Student: What is the target, and where does the binder sit on it?

Tutor: It is a DUF1310 family protein from Streptococcus suis, possibly just one domain of it. The binder, a nanobody, covers a site made of loops, strands and adjoining helices. All the structures and outcomes here are computational predictions, and none comes from an assay.

Student: These are the sequences, numbered sequentially along each chain, without an antibody scheme.

Target: MKTWQKWLAGTLASITILIGLGVMYHMNKEQELREEMIKIVESDEAKKLFEEELKYLDPKALTEDGLIKTYEVDYDSLEKNPMNGFSVHLIINADKDTYLRVHLGRYSTDGGFEISGVDESDRFSELIN

Starting nanobody: QVQLVESGGGLVQSGDSLRLSCTASGRTSSINGMGWYRQAPGKRRELVADIDSGGRTGYADSVKGRFTISRDNTKDTVYLQMNSLKPEDTAVYYCNAAEGDFSAPYWGKGTQVTVSS

Predicted starting complex, target first:
Amino acid sequence: MKTWQKWLAGTLASITILIGLGVMYHMNKEQELREEMIKIVESDEAKKLFEEELKYLDPKALTEDGLIKTYEVDYDSLEKNPMNGFSVHLIINADKDTYLRVHLGRYSTDGGFEISGVDESDRFSELIN
Amino acid sequence: QVQLVESGGGLVQSGDSLRLSCTASGRTSSINGMGWYRQAPGKRRELVADIDSGGRTGYADSVKGRFTISRDNTKDTVYLQMNSLKPEDTAVYYCNAAEGDFSAPYWGKGTQVTVSS
Repeated sequence: MKTWQKWLAGTLASITILIGLGVMYHMNKEQELREEMIKIVESDEAKKLFEEELKYLDPKALTEDGLIKTYEVDYDSLEKNPMNGFSVHLIINADKDTYLRVHLGRYSTDGGFEISGVDESDRFSELIN
Repeated sequence: QVQLVESGGGLVQSGDSLRLSCTASGRTSSINGMGWYRQAPGKRRELVADIDSGGRTGYADSVKGRFTISRDNTKDTVYLQMNSLKPEDTAVYYCNAAEGDFSAPYWGKGTQVTVSS
């Protein structure tokens, strides 16, 4: 191989390694954020917040007589916001088109996460209205 | 320690526009995210819009398409352009800023926005 071909091959290999390291750092950061969001939504505090919100919207929620009978967290919907919080979908009655998007954030050092807003899917709005 | 000062609130009519500003001062180099919350009487404080240092934005569904958040990192200032205002947008608007991905934020004192019908 000519000298310039050896230098070209070495440069391309170095660029490929640096790109690979950058991808690994990015993937690790995203995984750390996701793991923290999962920990928060699986906490007893978050479960209480979700149930209170659902019962505010439907007083008989999570009972046989409620319009909202079941909910489950959609872990694929976890989305970090630009600030200090994130959003997650609560799937209602095992119907993925009937969901409540819940925003969680912190207001103070001494408090945990709190609900900072909800957005209803069209099917959710039809269910409770 | 970070201080936030809001300005631009006021009384307007339905359909009008307002532009809020919030300037951070003090130890501002550690701030990553900035945003706006609002609170109407008898309601919880809710997220309106937020923006990070890279310019990534988020909006509540109720304001999407009407409000625009922007940030001038050279002035440590965040803006909220509020178009097509409705009476339900009436609230105290609070600026906030956060250092970490899940940290408690700093808060401004708030600025009143009142939209008459």

What touches what?

Tutor: The binder's CDR2 lies against the target loop from K80 to N84. CDR3 reaches that loop, the helix bearing L33 and M37, and a second loop around Y107. The framework meets target E53, Y107 and the strand around S116. We compare each variant with the parent sequence, meaning the best design so far.

Student: Suppose we introduce G100E. What happens to binding?

Tutor: Predicted binding falls sharply. This CDR3 glycine only grazes target M83 and N84, and glutamate finds no firm partner. The binder's D101 trades a backbone hydrogen bond to target K80 for a salt bridge, and its R44 leaves target I115. These shifts don't clearly explain so large a drop.

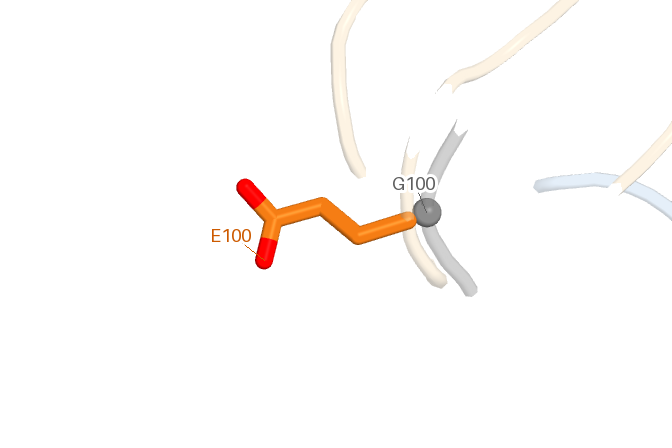
G100E, with the old side chain gray and the new one orange; target residues, blue in these close-ups, are too distant to appear here. Here and below, any dashes link polar atoms that lie close in one sampled model; some don't hold up in repeat predictions, and the text doesn't count them.

Student: Characterise the outcome of G100K+S103V+A104G.

Tutor: Predicted binding is badly impaired, and the variant has no reliable placement on the target. In the parent's CDR3, S103 makes a backbone hydrogen bond to target N84, and A104 rests on target S108 and T109. Losing that methyl group might loosen the loop, but we can't single out one substitution.

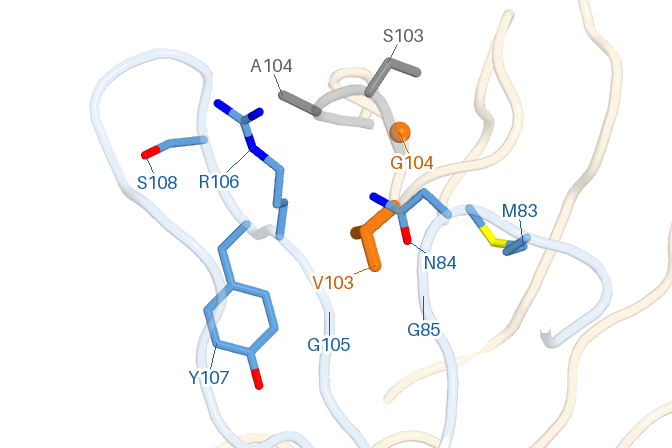
S103V and A104G overlaid on the parent's pose, near target N84, Y107 and S108.

Student: Does P105V reduce binding?

Tutor: Yes, it is predicted to. Valine keeps this CDR3 proline's contact with target Y107 and adds M83, so lost packing isn't the explanation. Proline's rigidity may help this version of the loop.

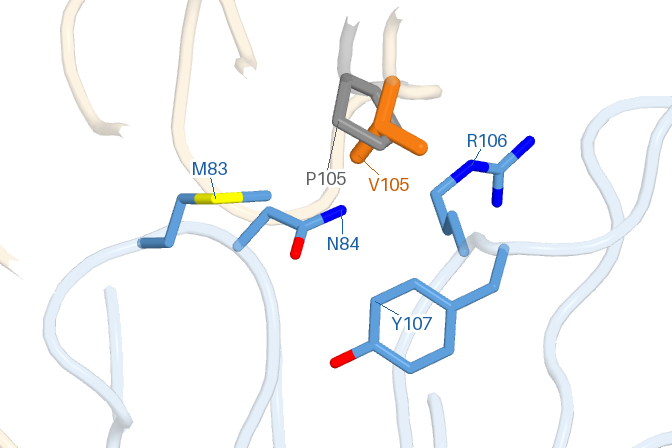
P105V beside target M83 and Y107.

Student: What happens with G33N+I51V+F102Y?

Tutor: Predicted binding drops steeply, with no dependable pose. The binder's G33 in CDR1 and I51 in CDR2 only skim target P82. Its F102, however, nestles among target L33, E36, M37, I40, K80, F86 and F113. A hydroxyl may be unwelcome in that largely nonpolar pocket, though the other substitutions could contribute.

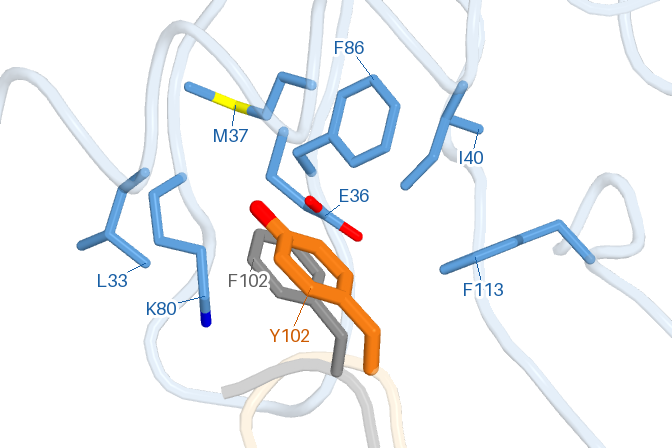
F102Y among target L33, M37, F86 and F113.

Student: How would you characterise G33L+F102R+A104V?

Tutor: Modelled binding is much weaker, and the pose is uncertain. Arginine brings a charge to the phenylalanine's pocket, while leucine and valine add bulk near target P82 and S108, respectively. Any of these could be costly.

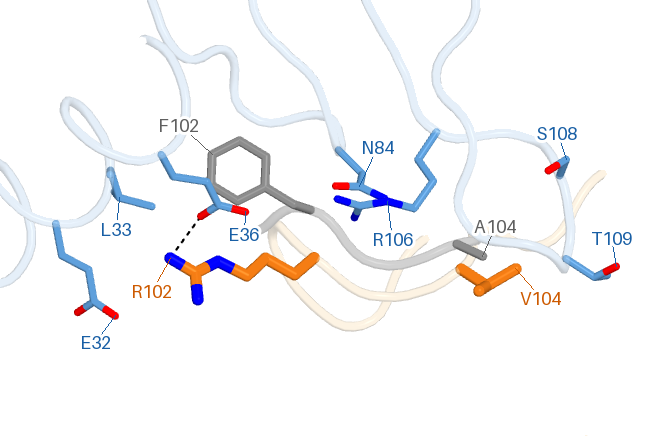
F102R and A104V near target L33, E36, S108 and T109.

Student: Does G33N+G58Y+N96H weaken binding?

Tutor: Yes, greatly, in a prediction that finds no convincing pose. Both binder glycines sit close to target P82, and N96 in CDR3 leans on target M83. Larger side chains may collectively crowd that loop.

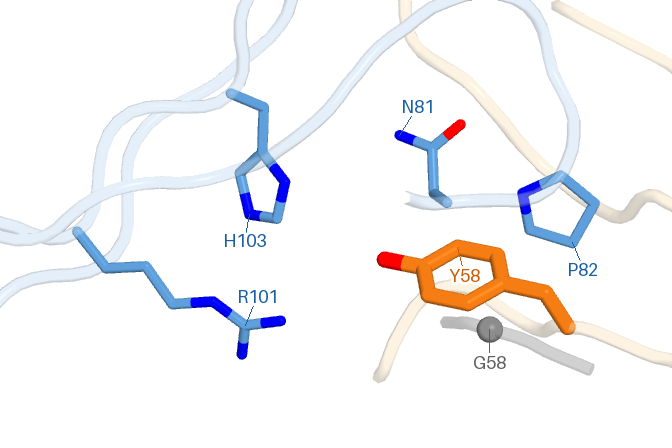
G58Y near target N81, P82 and H103.

Student: Suppose we make A98P+F102W+P105I. What follows?

Tutor: Predicted binding decreases greatly. Tryptophan occupies the pocket and hydrogen-bonds to target E36 and the R106 backbone. But elsewhere in CDR3, position 98 loses target N84, position 105 moves from target Y107 to T109, and D101 loses its salt bridge to target K29. The new bonds apparently don't compensate for the rearrangement.

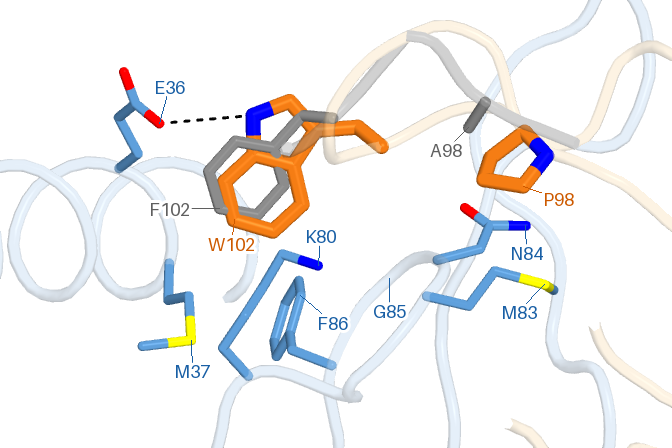
F102W and A98P with target E36, M37, M83 and F86.

Student: Characterise G33M+D52M+N96W.

Tutor: Expected binding is severely impaired, with no trustworthy pose. In the parent, CDR2's D52 rests on target P82 and N96 on target M83, with G33 near both. Hydrophobic replacements sound suitable for proline and methionine, but there may be no room for these three.

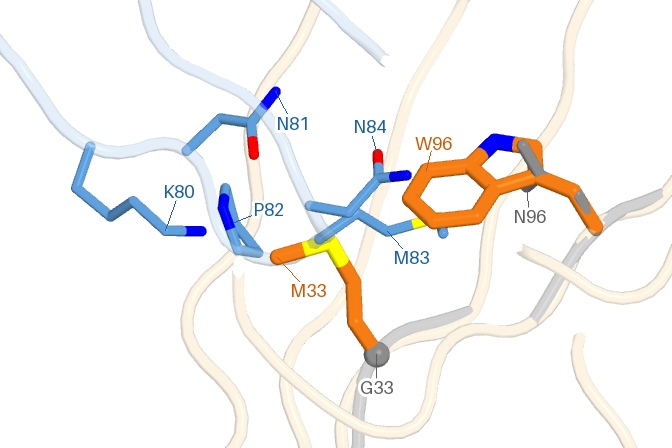
G33M and N96W superposed on the parent's pose, by target P82 and M83.

Student: Does G35R+I51Y+D101S reduce binding?

Tutor: Yes, predicted binding falls a long way, and the placement is unresolved. Serine cannot make the salt bridge from binder D101 to target K29. Binder G35 and I51, which just brush target M83 and P82 respectively, also become larger. Lost charge pairing and crowding are both plausible causes.

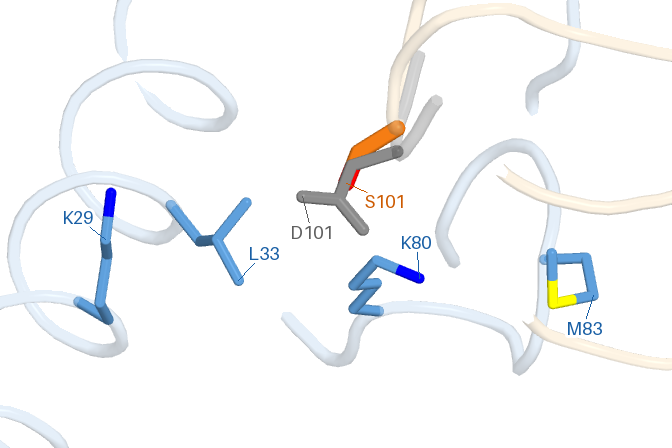
D101S near target K29, L33 and K80.

Student: What happens if we introduce A98G+S103T+P105V?

Tutor: Predicted binding increases, and this becomes the parent sequence. Binder position 98 gives up its packing on target M83 and N84, and position 103 loses its backbone bond to N84. V105 now packs against target N84 and S108, with a backbone hydrogen bond to T109. In CDR1, N32 and G33 both gain hydrogen bonds to the backbone of target P82, although binder R56 and D101 lose theirs to K80.

Removing the methyl at 98 may let the target loop settle against CDR1, but the three substitutions share the credit. Since P105V alone was unfavorable, its effect seems to depend on its neighbors.

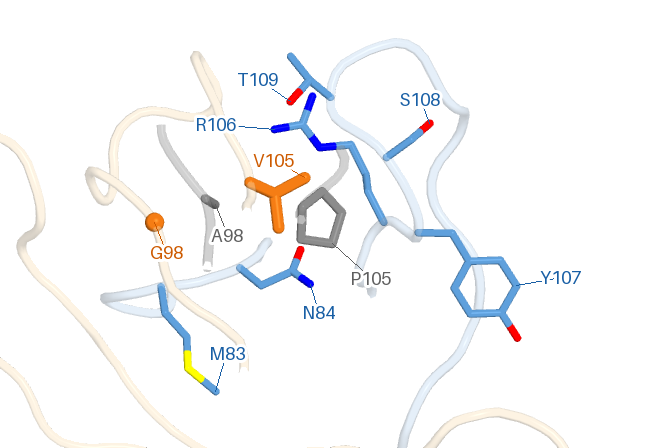
P105V and A98G with target M83, N84, S108 and T109.

Student: From that parent, characterise G98A+G100E+A104G.

Tutor: Predicted binding is far weaker. A98 packs on target M83 and N84 again, while both CDR1 bonds to target P82 disappear and binder V105 leaves N84. E100 has no lasting contact, and G104 touches only lightly. The restored methyl may push the loops back toward their earlier arrangement.

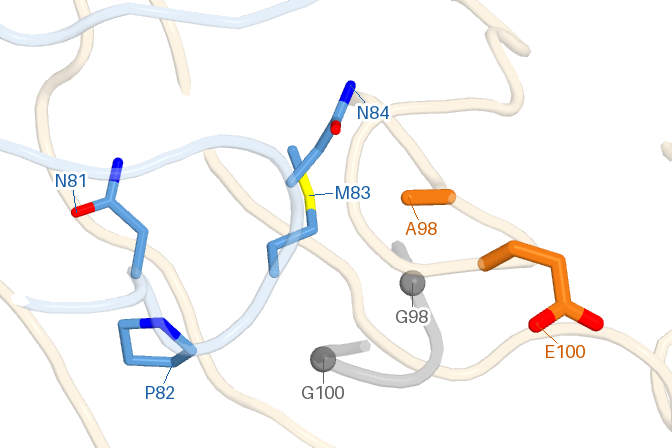
G98A and G100E by target P82, M83 and N84.

Student: Does G35Y+G98A+A104L lower binding?

Tutor: Yes, heavily, according to the prediction, and no clear pose emerges. Binder G35 and G98 lie close to target M83, and A104 grazes target T109. All three grow, so crowding is a reasonable guess.

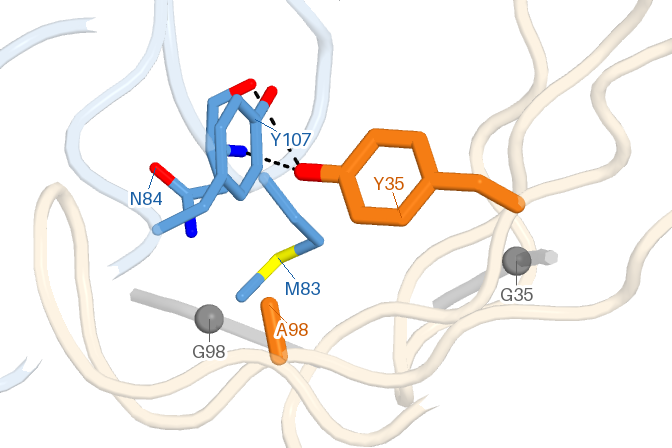
G35Y and G98A near target M83, N84 and Y107.

Student: What does R56S+G98A+G100E do?

Tutor: Predicted binding drops sharply. Position 56 in CDR2 makes only glancing contact before and after, as does position 100. A98 presses on target N84, and the CDR1 bonds to target P82 vanish again. A salt bridge from binder D101 to target K80 is evidently not enough to offset the losses.

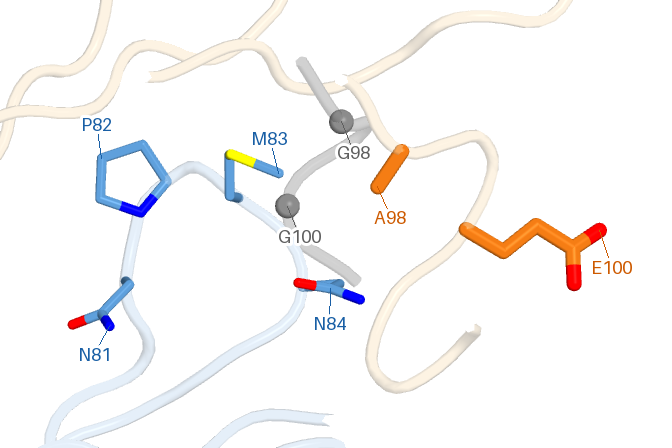
G98A and G100E alongside target N81, P82 and N84.

Student: Characterise G100E alone on the current parent.

Tutor: Predicted binding improves, so we carry it forward. The glutamate itself only brushes target L33 and K80, much as glycine did. Its neighbors gain backbone hydrogen bonds, binder E99 to target K80 and binder F102 to target N84, which suggests that it helps shape CDR3.

Every earlier variant with E100 had alanine at 98 and fared badly. The benefit seems to require the remodelled loop, probably including G98.

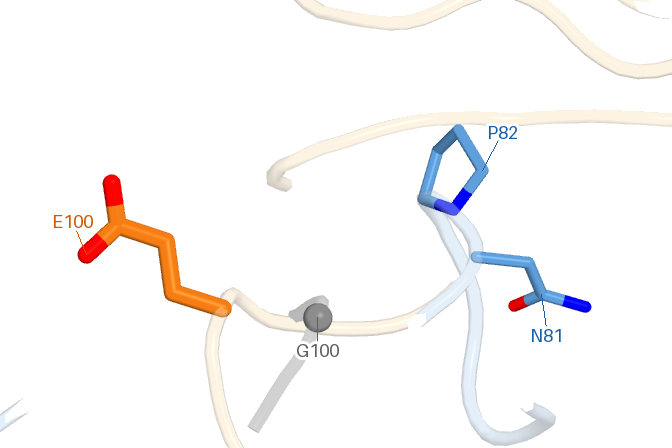
G100E near target N81 and P82.

Student: Does G98D reduce binding?

Tutor: Yes, the predicted loss is large. Aspartate packs on target M83 and N84 and hydrogen-bonds to the N84 backbone, yet binder N32 and G33 lose their bonds to target P82. This single substitution echoes the G98A variants, suggesting that a side chain here holds the target loop away from CDR1.

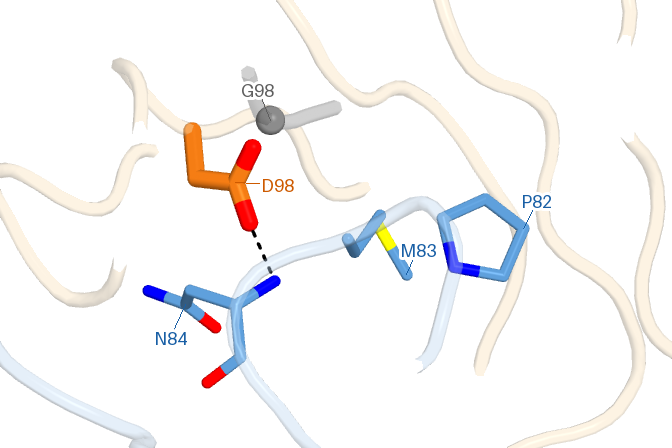
G98D against target P82, M83 and N84.

Student: Suppose we introduce D50L+A97S+E100K. What happens?

Tutor: Computed binding decreases steeply, leaving no credible pose. Leucine replaces a CDR2 aspartate that fits against target P82 and M83, and serine alters a CDR3 position that grazes M83. Lysine reverses the charge near target K80 and might be repelled. Their separate effects are unknown.

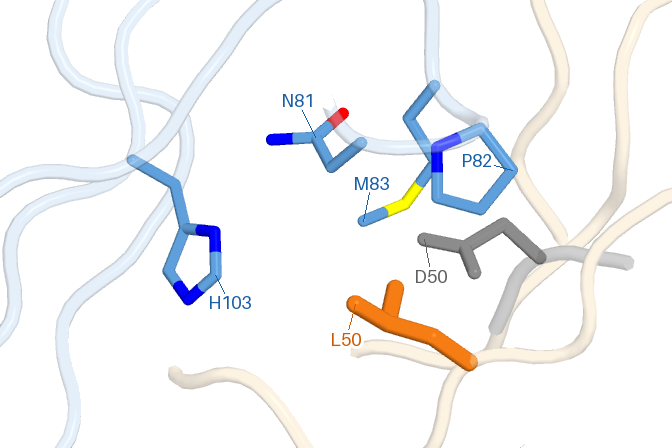
D50L near target N81, P82, M83 and H103.

Student: How would you characterise F102Y alone?

Tutor: Predicted binding is severely impaired, and the pose becomes unreliable. The parent's phenylalanine sits among target L33, M37, F86 and F113, with backbone bonds to N84 and R106. Only a hydroxyl is added. The tryptophan variant still found a pose, so the likely problem is a polar group at the ring's tip, more than size alone.

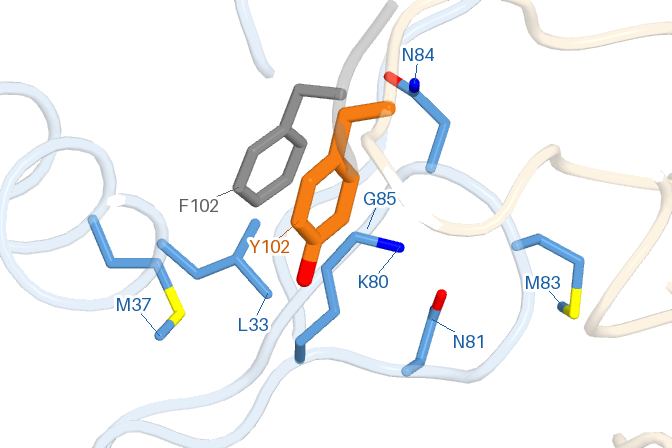
F102Y laid onto the parent's pose, near target L33, M37 and K80.

Student: Does N32R+D50Q+F102R reduce binding?

Tutor: Yes, predicted binding is far lower, with no well-defined placement. The substitutions alter binder N32, which bonds to the target P82 backbone, D50, which packs on P82 and M83, and the pocket phenylalanine. Burying arginine is probably costly, though it isn't isolated here.

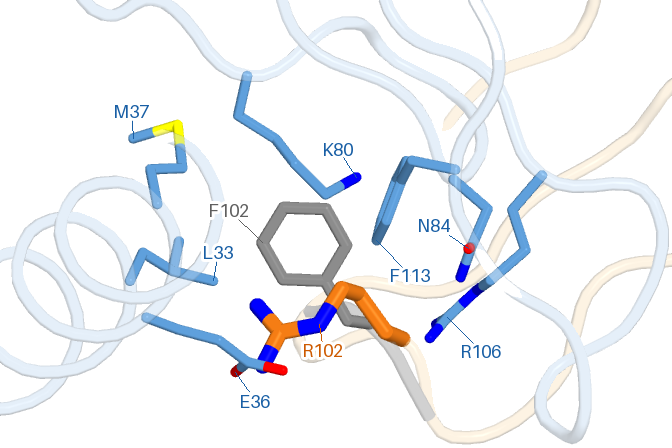
F102R placed on the parent's pose, among target L33, E36, M37 and F113.

Student: Which design is best overall?

Tutor: The one carrying A98G+G100E+S103T+P105V. It is predicted to bind far better than the starting nanobody, and its interface is modelled with confidence.

Final sequence: QVQLVESGGGLVQSGDSLRLSCTASGRTSSINGMGWYRQAPGKRRELVADIDSGGRTGYADSVKGRFTISRDNTKDTVYLQMNSLKPEDTAVYYCNAGEEDFTAVYWGKGTQVTVSS

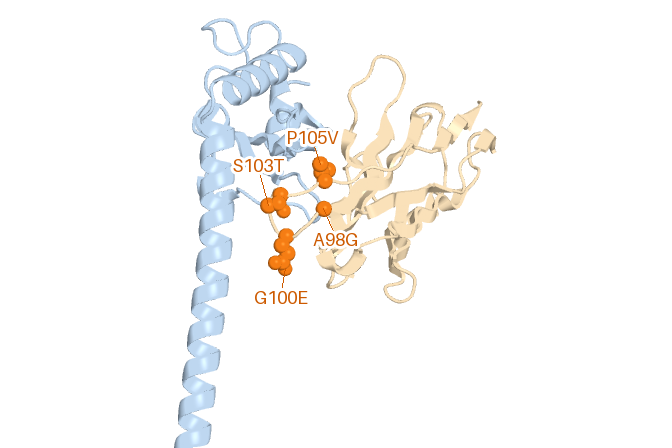
The whole final complex, with the target pale blue, the binder pale orange and side chains that differ from the start as orange spheres.

Student: So what does this target want from a binder?

Tutor: The predictions favor phenylalanine at binder position 102, filling the pocket formed by target L33, M37, F86 and F113. They also favor a close fit around target P82 to N84: glycines at binder positions 33 and 98, N32 bonding to the backbone, and compact D50, D52 and N96 packing alongside. E100 and V105 are favored in the loop that also carries G98 and T103, though each was unfavorable alone in the starting loop.

The framework contacts remain in the best model, although no variant substitutes them. Binder R44 pairs with target E53, L47 bonds backbone to backbone with S116, Y37 packs on M83 and S116, and R45 and W107 rest on Y107.

The predictions argue against tyrosine at 102 and against adding a side chain back at 98. Less directly, they discourage arginine at 102 and extra bulk at 33, 35 or 96. Around the target's P82 loop, they favor leaving room for backbones to meet over adding side-chain contacts.